Designing a small helical binder for PaaJ

Target, the bacterial phenylacetate-CoA oxygenase subunit PaaJ: MVVTEEYIWQILEEIPDPEVPVLNLLDLGIIRDVILNEDEIEIVVTPTYSGCPATSMINMAIKMKLIEKGFNNIKLTNRLSPAWTTDWMTEEGKQKLKAYGIAPPVYSKNNDELFSKTDEVECPLCGSRYTHLVSQFGSTACKALYQCDDCREPFDYFKCH

Starting binder, 78 residues: GRRRLRIRLYREFFREFSKYVKHKKRRMRYYRRRRKKSRKINPRFRRHYLRKVRRTKKSLKKPGKMVELFIRLLLALE

The two are predicted to dock like this:
């Protein structure tokens, strides 16, 4: 049996995020590395935030999926440093969020506030740049509630991290 | 042995599955409350939270697939 890192990445791509199921674990940049050591497969994972309720389920899903594919020697490493950042999301992941009705993160975590105009979050439904914050606090820490000034529809914004 | 591995996997899965289901049910209750609080004069917010309730319900169907996978793994370990 010939096992490549590419094949393992393909398997992991099949695993949806439990919080935002339109995205897979690669879209979010949660999988940091795949390491093949003889018979051992190590998967390095960085959760999107400390205390995320889905973290344990993600780890179990990875293990179960790999076991289903015939791999029995699996090491899961949770790496908390560096912390997850929205900069690790793929462009494909951001487009999936937008199509799902969630405004994707607009600015890099490395940008300062002088270059970041948070009131310019684009409406994922009509494309308007005229939107306003309704609430900083949604049902999760990762999202804020916005409303479009043009189409008047409310939507979630996936905040920069 | 395999018996001990199966018992350990069962305990881990049940624990994590229960946490995930509890989390999703809590989120659905939140969206239902927000939908109720969005009065008739706020139909756009009512639709927004209804969509979130529906999406959360759909997410709960995915744990059923995880249970099926888990049962197959237990059988493969026999």
């Amino acid at each position: 049996m010939v096992v490549t890192e590419e094949y393992i990445w393909q398997i992991l791509e099949e695993i949806p995020d439990p919080e935002v199921p339109v995205l897979n674990l690669l879209d979010l940049g949660i999988i940091r590395d795949v390491i093949l050591n003889e018979d051992e497969i190590e998967i390095v994972v960085t959760p999107t935030y400390s205390g995320c309720p889905a973290t344990s389920m993600i780890n179990m899903a990875i293990k179960m999926k790999l076991i289903e594919k015939g791999f029995n020697n699996i090491k899961l490493t949770n790496r908390l440093s560096p912390a997850w950042t929205t900069d690790w999301m793929t462009e494909e992941g951001k487009q999936k969020l937008k199509a799902y009705g969630i405004a994707p993160p607009v600015y890099s975590k490395n940008n300062d506030e002088l270059f970041s105009k948070t009131d310019e979050v684009e409406c994922p439904l009509c494309g308007s740049r005229y939107t306003h914050l309704v609430s900083q606090f949604g049902s999760t820490a990762c999202k804020a509630l916005y409303q479009c000034d043009d189409c008047r529809e409310p939507f979630d914004y996936f905040k920069c991290h | 042995g395999r018996r001990r591995l199966r018992i350990r996997l069962y305990r881990e899965f049940f624990r994590e599955f229960s946490k995930y289901v509890k989390h999703k049910k809590r989120r659905m209750r939140y969206y239902r409350r927000r939908r109720k609080k969005s009065r008739k004069i706020n139909p756009r917010f009512r639709r927004h939270y209804l969509r979130k309730v529906r999406r959360t319900k759909k997410s709960l169907k995915k744990p059923g697939k995880m249970v099926e996978l888990f049962i197959r793994l237990l059988l493969a370990l026999e």

The site has a helical side, where target residues M57, M60, M64 and I67 form a nonpolar surface, and a strand side, where V134, L145 and P154 lie near the acidic E153 and D156. Target loops contribute P18, E19, P53 and S139. The binder meets this site with two helices.

All structures and outcomes here are computed, with each design judged at its modelled interface, and none is measured. Each mutant is built on and compared with the parent, the best design so far. Substitutions are always in the binder.

Mutant 1. What does Y20L+R44A+R46Y do? Y20 touches target P18 and M57 and hydrogen-bonds to the P18 backbone. R44 bonds to the target's C151 backbone, touches R152 and forms a salt bridge with E153. R46 has no stable partner. Prediction: Affinity rises sharply, and this becomes the parent. L20 keeps contact with P18, A44 meets P154, and Y46 stays unpaired. Binder R51 takes over the E153 salt bridge. Smaller side chains at 20 and 44 may let the helices settle better, but no substitution can be credited alone.

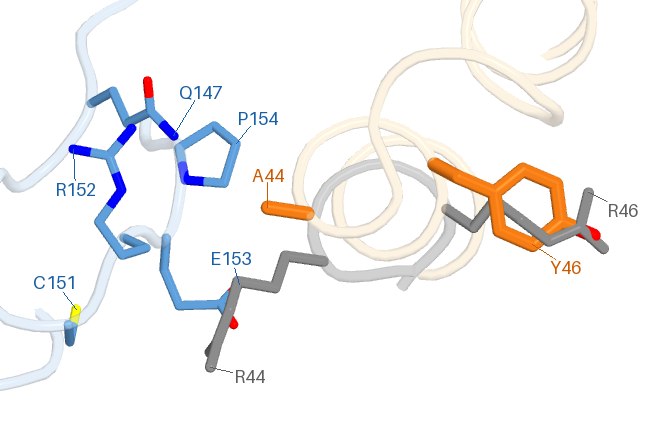
R44A and R46Y near target C151, R152, E153 and P154, with old side chains gray, new ones orange and target residues blue. Each close-up shows one of several predicted models, with close polar atoms joined by dashes; the text follows the consensus of the predictions, so the two can differ.

Mutant 2. How does L9I+R27K+L77E fare? L9 rests against target I67, which L77 only grazes. R27 pairs with target E19 and touches S139. Prediction: It underperforms the parent in silico. K27 keeps the salt bridge but loses S139, I9 merely brushes M60 and K63, and E77 finds no partner. Binder E12 also loses its salt bridge to target K63. Thinner coverage around I67 may contribute.

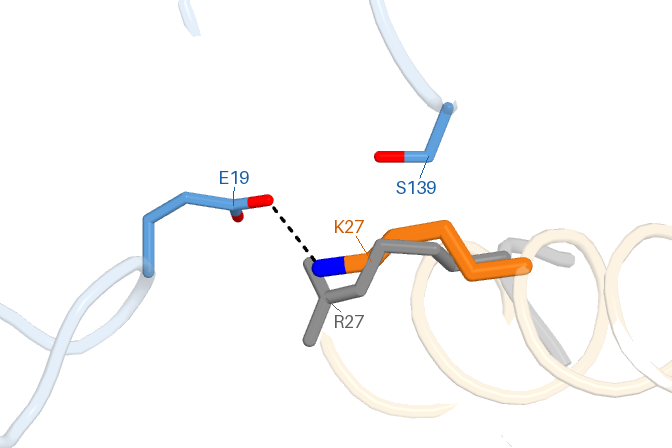
R27K beside target E19 and S139.

Mutant 3. What follows from R51V+R55M+F70V? R51 pairs with target E153, R55 lies against target Y100 and hydrogen-bonds to its backbone, and F70 covers target M64. Prediction: Binding weakens greatly, and the binder shifts to a different pose. V51 and M55 make no lasting contact, while V70 just reaches M57. Losing two polar anchors and a large nonpolar ring together probably explains the shift.

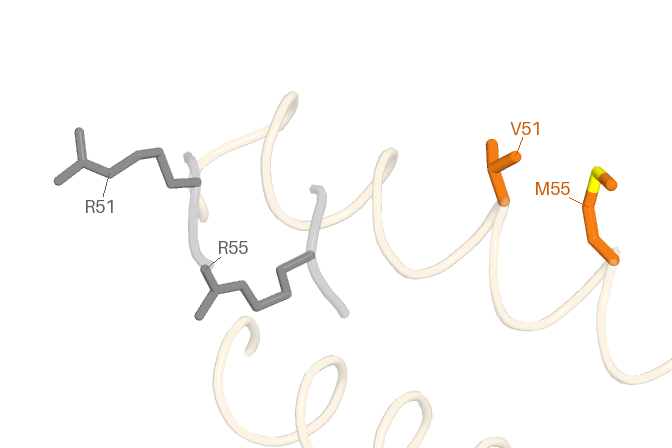
R51V and R55M, with the old binder laid onto the new pose and no target residue near enough to draw.

Mutant 4. What about F45A+K52G+R55L? F45 sits among target V134, L145, Q147 and P154. K52 forms a salt bridge with target D156, and R55 holds Y100. Prediction: The set is expected to hurt badly, and no reliable binding pose emerges. Alanine probably cannot fill the ring's place, and neither glycine nor leucine can supply the old polar bonds. Their separate costs are unknown.

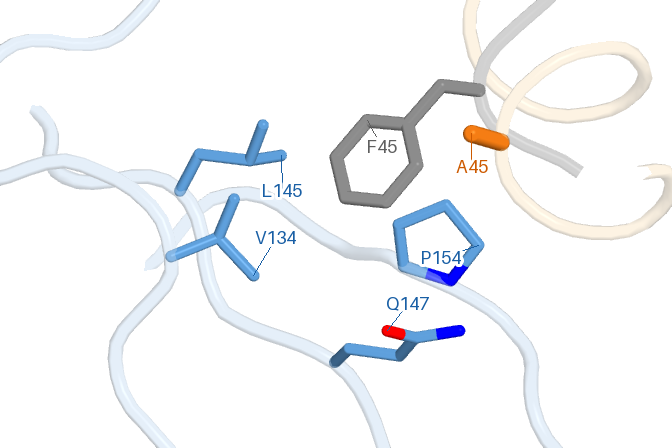
F45A with target V134, L145, Q147 and P154.

Mutant 5. Does K19T change anything? Binder K19 only skims target S56. Prediction: Affinity falls. T19 has no stable contact, and hydrogen bonds from binder E16 to target S56 and from binder H23 to target E19 disappear. Threonine branches close to the backbone and suits helices less well than lysine, so it may disturb its neighbours.

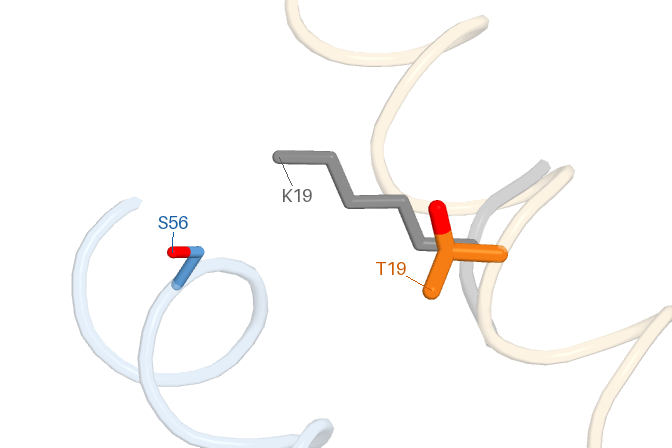
K19T near target S56.

Mutant 6. How does E12D+F13P+A44L compare? E12 touches target M60 and pairs with K63, F13 covers target M57 and M64, and A44 meets target P154. Prediction: It underperforms by a wide margin in silico. The shorter D12 loses both partners, P13 reaches only M60, and L44 touches R152 and E153 as binder R51 loses its salt bridge. Proline may distort the first helix, and leucine may crowd out R51.

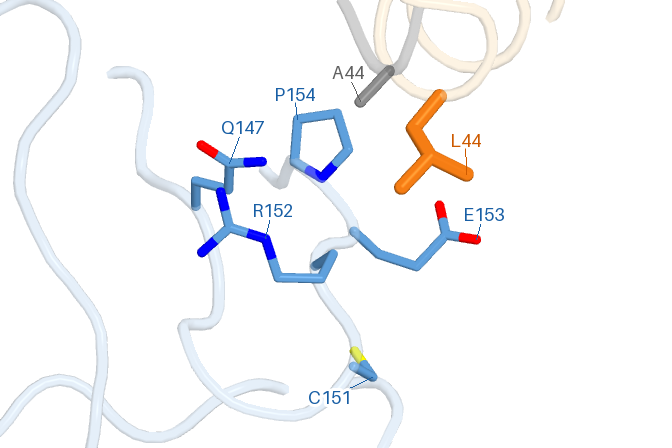
A44L near target R152, E153 and P154.

Mutant 7. What is the effect of L9F+M66I+A76S? L9 touches target I67, M66 spans target P16, P18, M57 and A61, and A76 meets target E68. Prediction: Together they impair binding. F9 moves to M64, I66 retains only M57, and S76 has no steady partner. The salt bridge from binder E12 to target K63 also goes. The new shapes may fit the helical side less well, though the cause is not isolated.

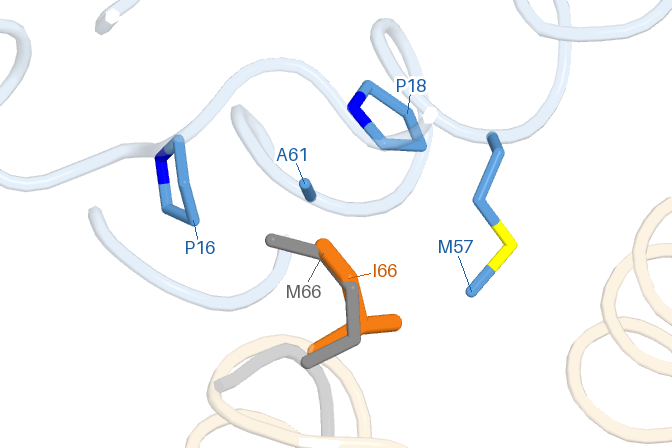
M66I with target P16, P18, M57 and A61.

Mutant 8. What happens with F13L+R27M+F45L? F13 covers target M57 and M64, R27 engages target E19 and S139, and F45 occupies the patch around target L145. Prediction: Binding is severely impaired, and the model cannot place the binder with confidence. Methionine cannot form a salt bridge, and leucine offers less surface than either ring. Both mutants that replace F45 lose a dependable pose, which implicates that ring without isolating it.

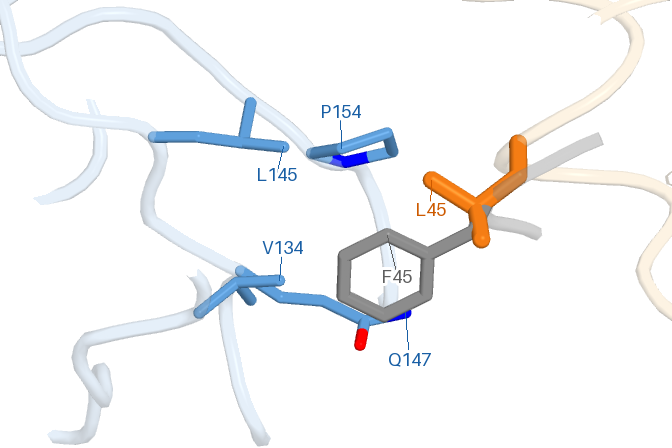
F45L with target V134, L145, Q147 and P154.

Mutant 9. What does E16A do? Binder E16 hydrogen-bonds to target S56 and lies against S56 and M57. Prediction: Binding strengthens, and this mutant is the new parent. A16 touches both residues without the hydrogen bond. Binder F13 gains target M60, F17 gains M57, and R72 pairs with E68. A small, helix-favoring side chain probably suits this largely nonpolar spot better than a partly buried charge.

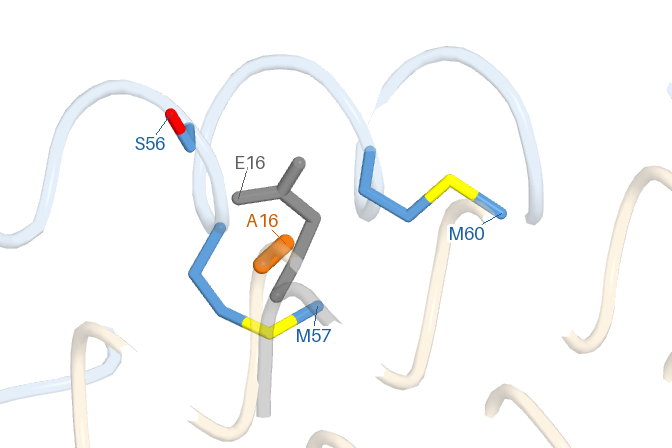
E16A beside target S56, M57 and M60.

Mutant 10. How does Y30G+K65A+L77I fare? Y30 lies on target G138 and S139, binder K65 touches target P16, and L77 grazes target I67. Prediction: Affinity falls steeply, with no trustworthy pose. Glycine removes a side chain and tends to loosen a helix, making it a plausible cause, but the other two substitutions may share the cost.

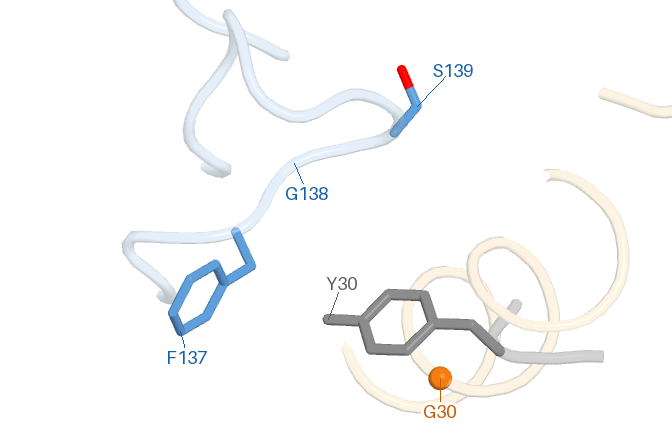
Y30G near target F137, G138 and S139.

Mutant 11. What comes of S59L? Binder S59 has no consistent contact with the target. Prediction: This single substitution is expected to hurt a great deal. L59 reaches target P21, but binder K65 and M66 lose target P16, and F17 loses M57. The extra bulk may prop the binder away from the surface, trading several contacts for one.

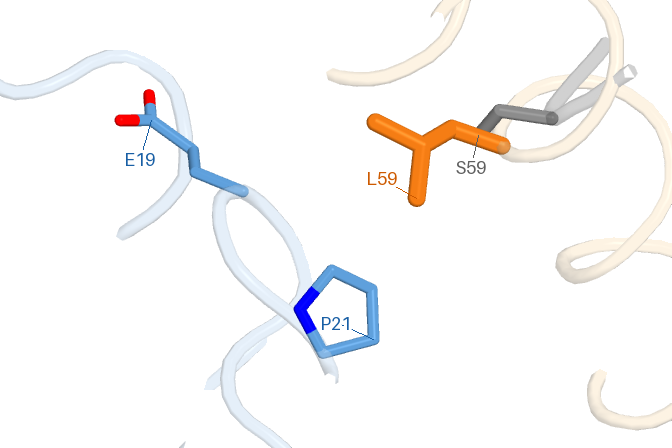
S59L near target E19 and P21.

Mutant 12. What does F13L do alone? In this parent, F13 touches target M57, M60 and M64. Prediction: Affinity is essentially unchanged, so the parent stays. L13 keeps only M60, and binder M66 loses target P18 and M57. New contacts from binder K24, S59 and K62 to target E19, P21 and P16, respectively, may compensate. This points toward R27M or F45L as the trouble in mutant 8, although that had an earlier parent.

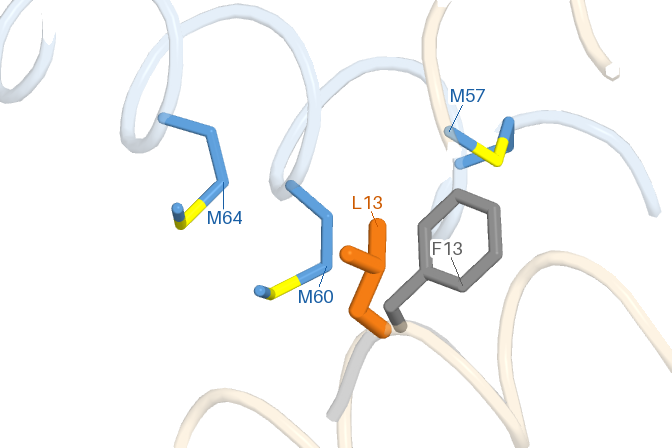
F13L with target M57, M60 and M64.

Mutant 13. And Y31A? Y31 rests against target S139 and hydrogen-bonds to it. Prediction: Binding weakens dramatically. A31 makes no stable contact, binder A44 leaves target P154, and R51 loses its salt bridge to E153. The tyrosine seems to steady the binder across the strand side, though this mutant cannot separate the roles of its ring and hydroxyl.

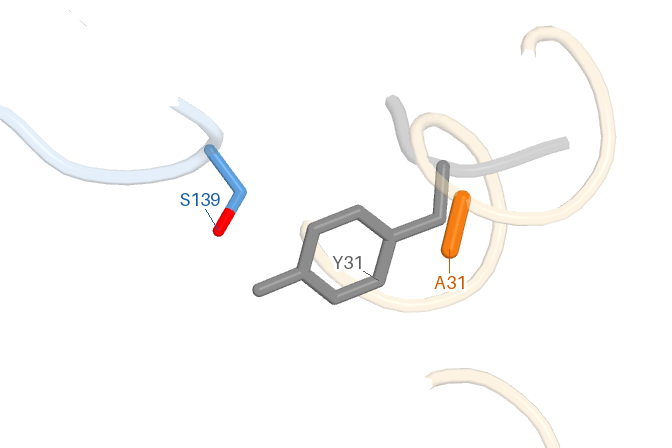
Y31A beside target S139.

Mutant 14. What results from F13L+L20P+L77I? F13 covers the three target methionines, L20 touches target P18 and M57, and L77 brushes target I67. Prediction: The mutant falls far behind the parent in silico. L13 only skims M60, P20 keeps just M57, and I77 still brushes I67. Binder H23 loses its hydrogen bond to target E19, and K52 approaches the like-charged target K143. Since F13L alone is neutral, a proline-induced bend in the first helix is the leading suspect.

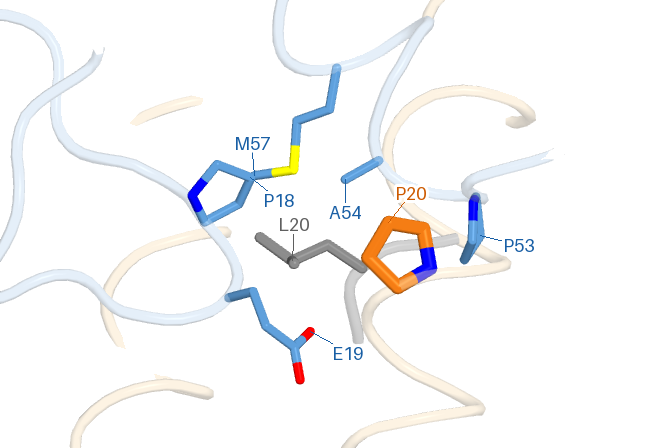
L20P among target P18, E19, P53, A54 and M57.

Mutant 15. How does L9Y+E12P+F17L compare? L9 touches target M60 and I67, E12 touches M60 and pairs with target K63, and F17 meets target M57. Prediction: The combination strongly impairs binding. Y9 keeps its partners and adds K63, and L17 keeps M57, but P12 only grazes M60 and cannot form the salt bridge. Distant contacts with target P16 and P154 vanish too, consistent with proline distorting the helix.

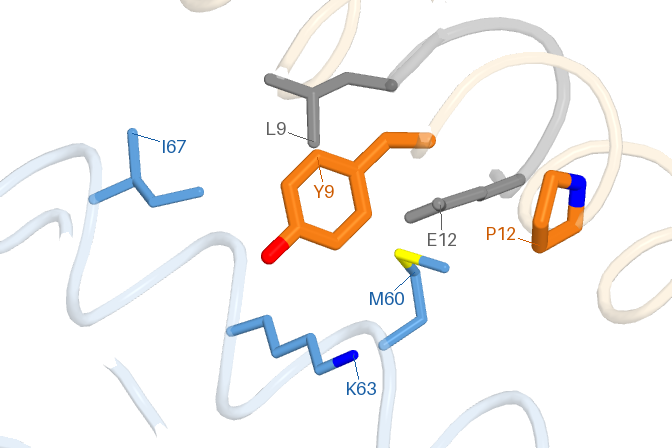
L9Y and E12P near target M60, K63 and I67.

Mutant 16. What is the effect of M66A? M66 reaches target P16, P18, M57 and A61. Prediction: The mutant performs about as well as the parent in silico and is not carried forward. A66 makes only glancing contact with M57 and M64, while binder L69 gains target E68. The contacts do not explain why losing so much costs so little.

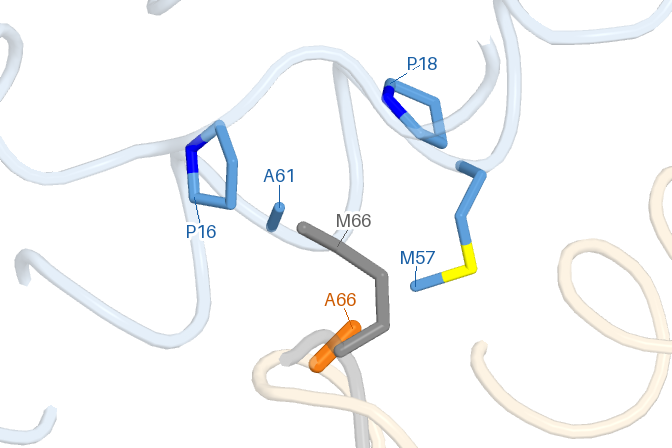
M66A with target P16, P18, M57 and A61.

Mutant 17. What does Y30H+P63L+L69Y do? Y30 lies on target G138 and S139, binder P63 has no stable partner, and L69 lightly touches target P16, A61, M64 and K65. Prediction: It outperforms the parent in silico and replaces it. Y69 rests against M64 and E68 and hydrogen-bonds to E68, while H30 and L63 make no steady contact. Binder R27 bonds to the target's S139 backbone, K19 gains P53, and F70 gains M60. Tyrosine suits a surface where nonpolar and acidic residues meet, and removing proline may regularize the second helix, but neither effect is isolated.

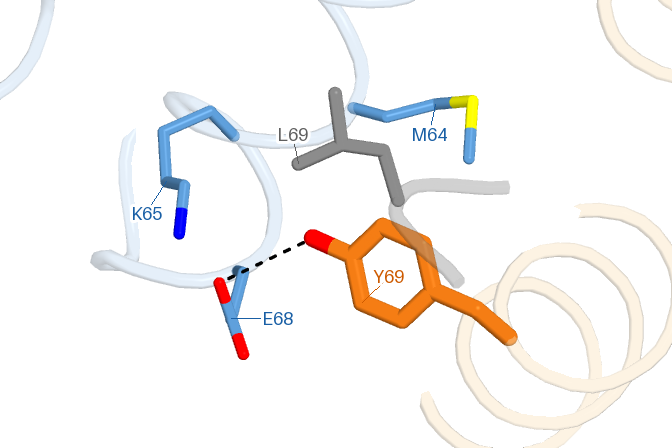
L69Y near target M64, K65 and E68, with the old binder laid onto the new pose.

Mutant 18. Does L74I change anything? L74 makes no lasting contact with the target. Prediction: Affinity holds about level, and the parent is kept. I74 has no partner either, and binder R27 trades its bond to the target's S139 backbone for a salt bridge with E19. A conservative swap away from the interface probably leaves the fit largely intact.

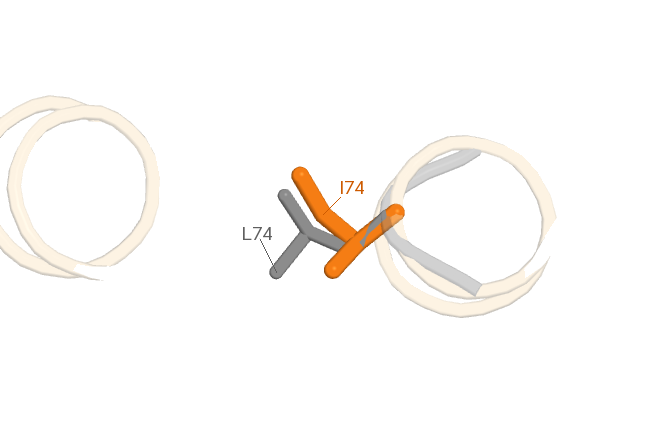
L74I, with no target residue near enough to draw.

The best design overall is mutant 17, carrying E16A+Y20L+Y30H+R44A+R46Y+P63L+L69Y. It far outperforms the starting binder in silico, and its interface is modelled with confidence.

Final binder: GRRRLRIRLYREFFRAFSKLVKHKKRRMRHYRRRRKKSRKINPAFYRHYLRKVRRTKKSLKKLGKMVEYFIRLLLALE

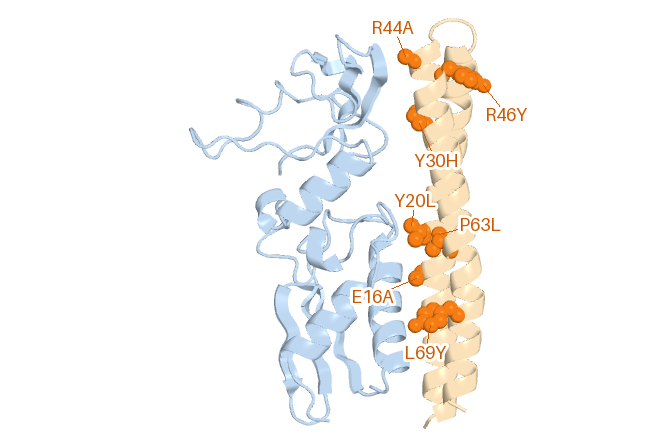
The whole final complex, with the target pale blue, the binder pale orange and side chains that differ from the start as orange spheres.

What does this target want from a binder? On the helical side, the predictions favor nonpolar coverage of target M57, M60, M64 and I67, supplied by binder L9, F13, F17, L20, F70 and L73, with a small, uncharged A16 beside target S56. Position 13 tolerates leucine and position 66 alanine. At the edges, binder E12 pairs with target K63 and Y69 bonds to E68.

Toward the strands, the predictions favor tyrosine at binder position 31 against target S139, the best isolated evidence for an anchor. They also favor keeping the F45 ring beside target L145 and P154, with H48 nearby, and long basic side chains: R47 or R51 for target E153, K52 for D156, R55 for the Y100 backbone and R27 for E19 or S139. Support for these comes from modelled contacts and combined substitutions, so it is less certain.

The predictions disfavor leucine at binder position 59, threonine at 19 and alanine at 31. Less directly, they argue against proline in the first helix and glycine at 30 or 52. A new contact is expected to help only if the rest of the interface can stay in place.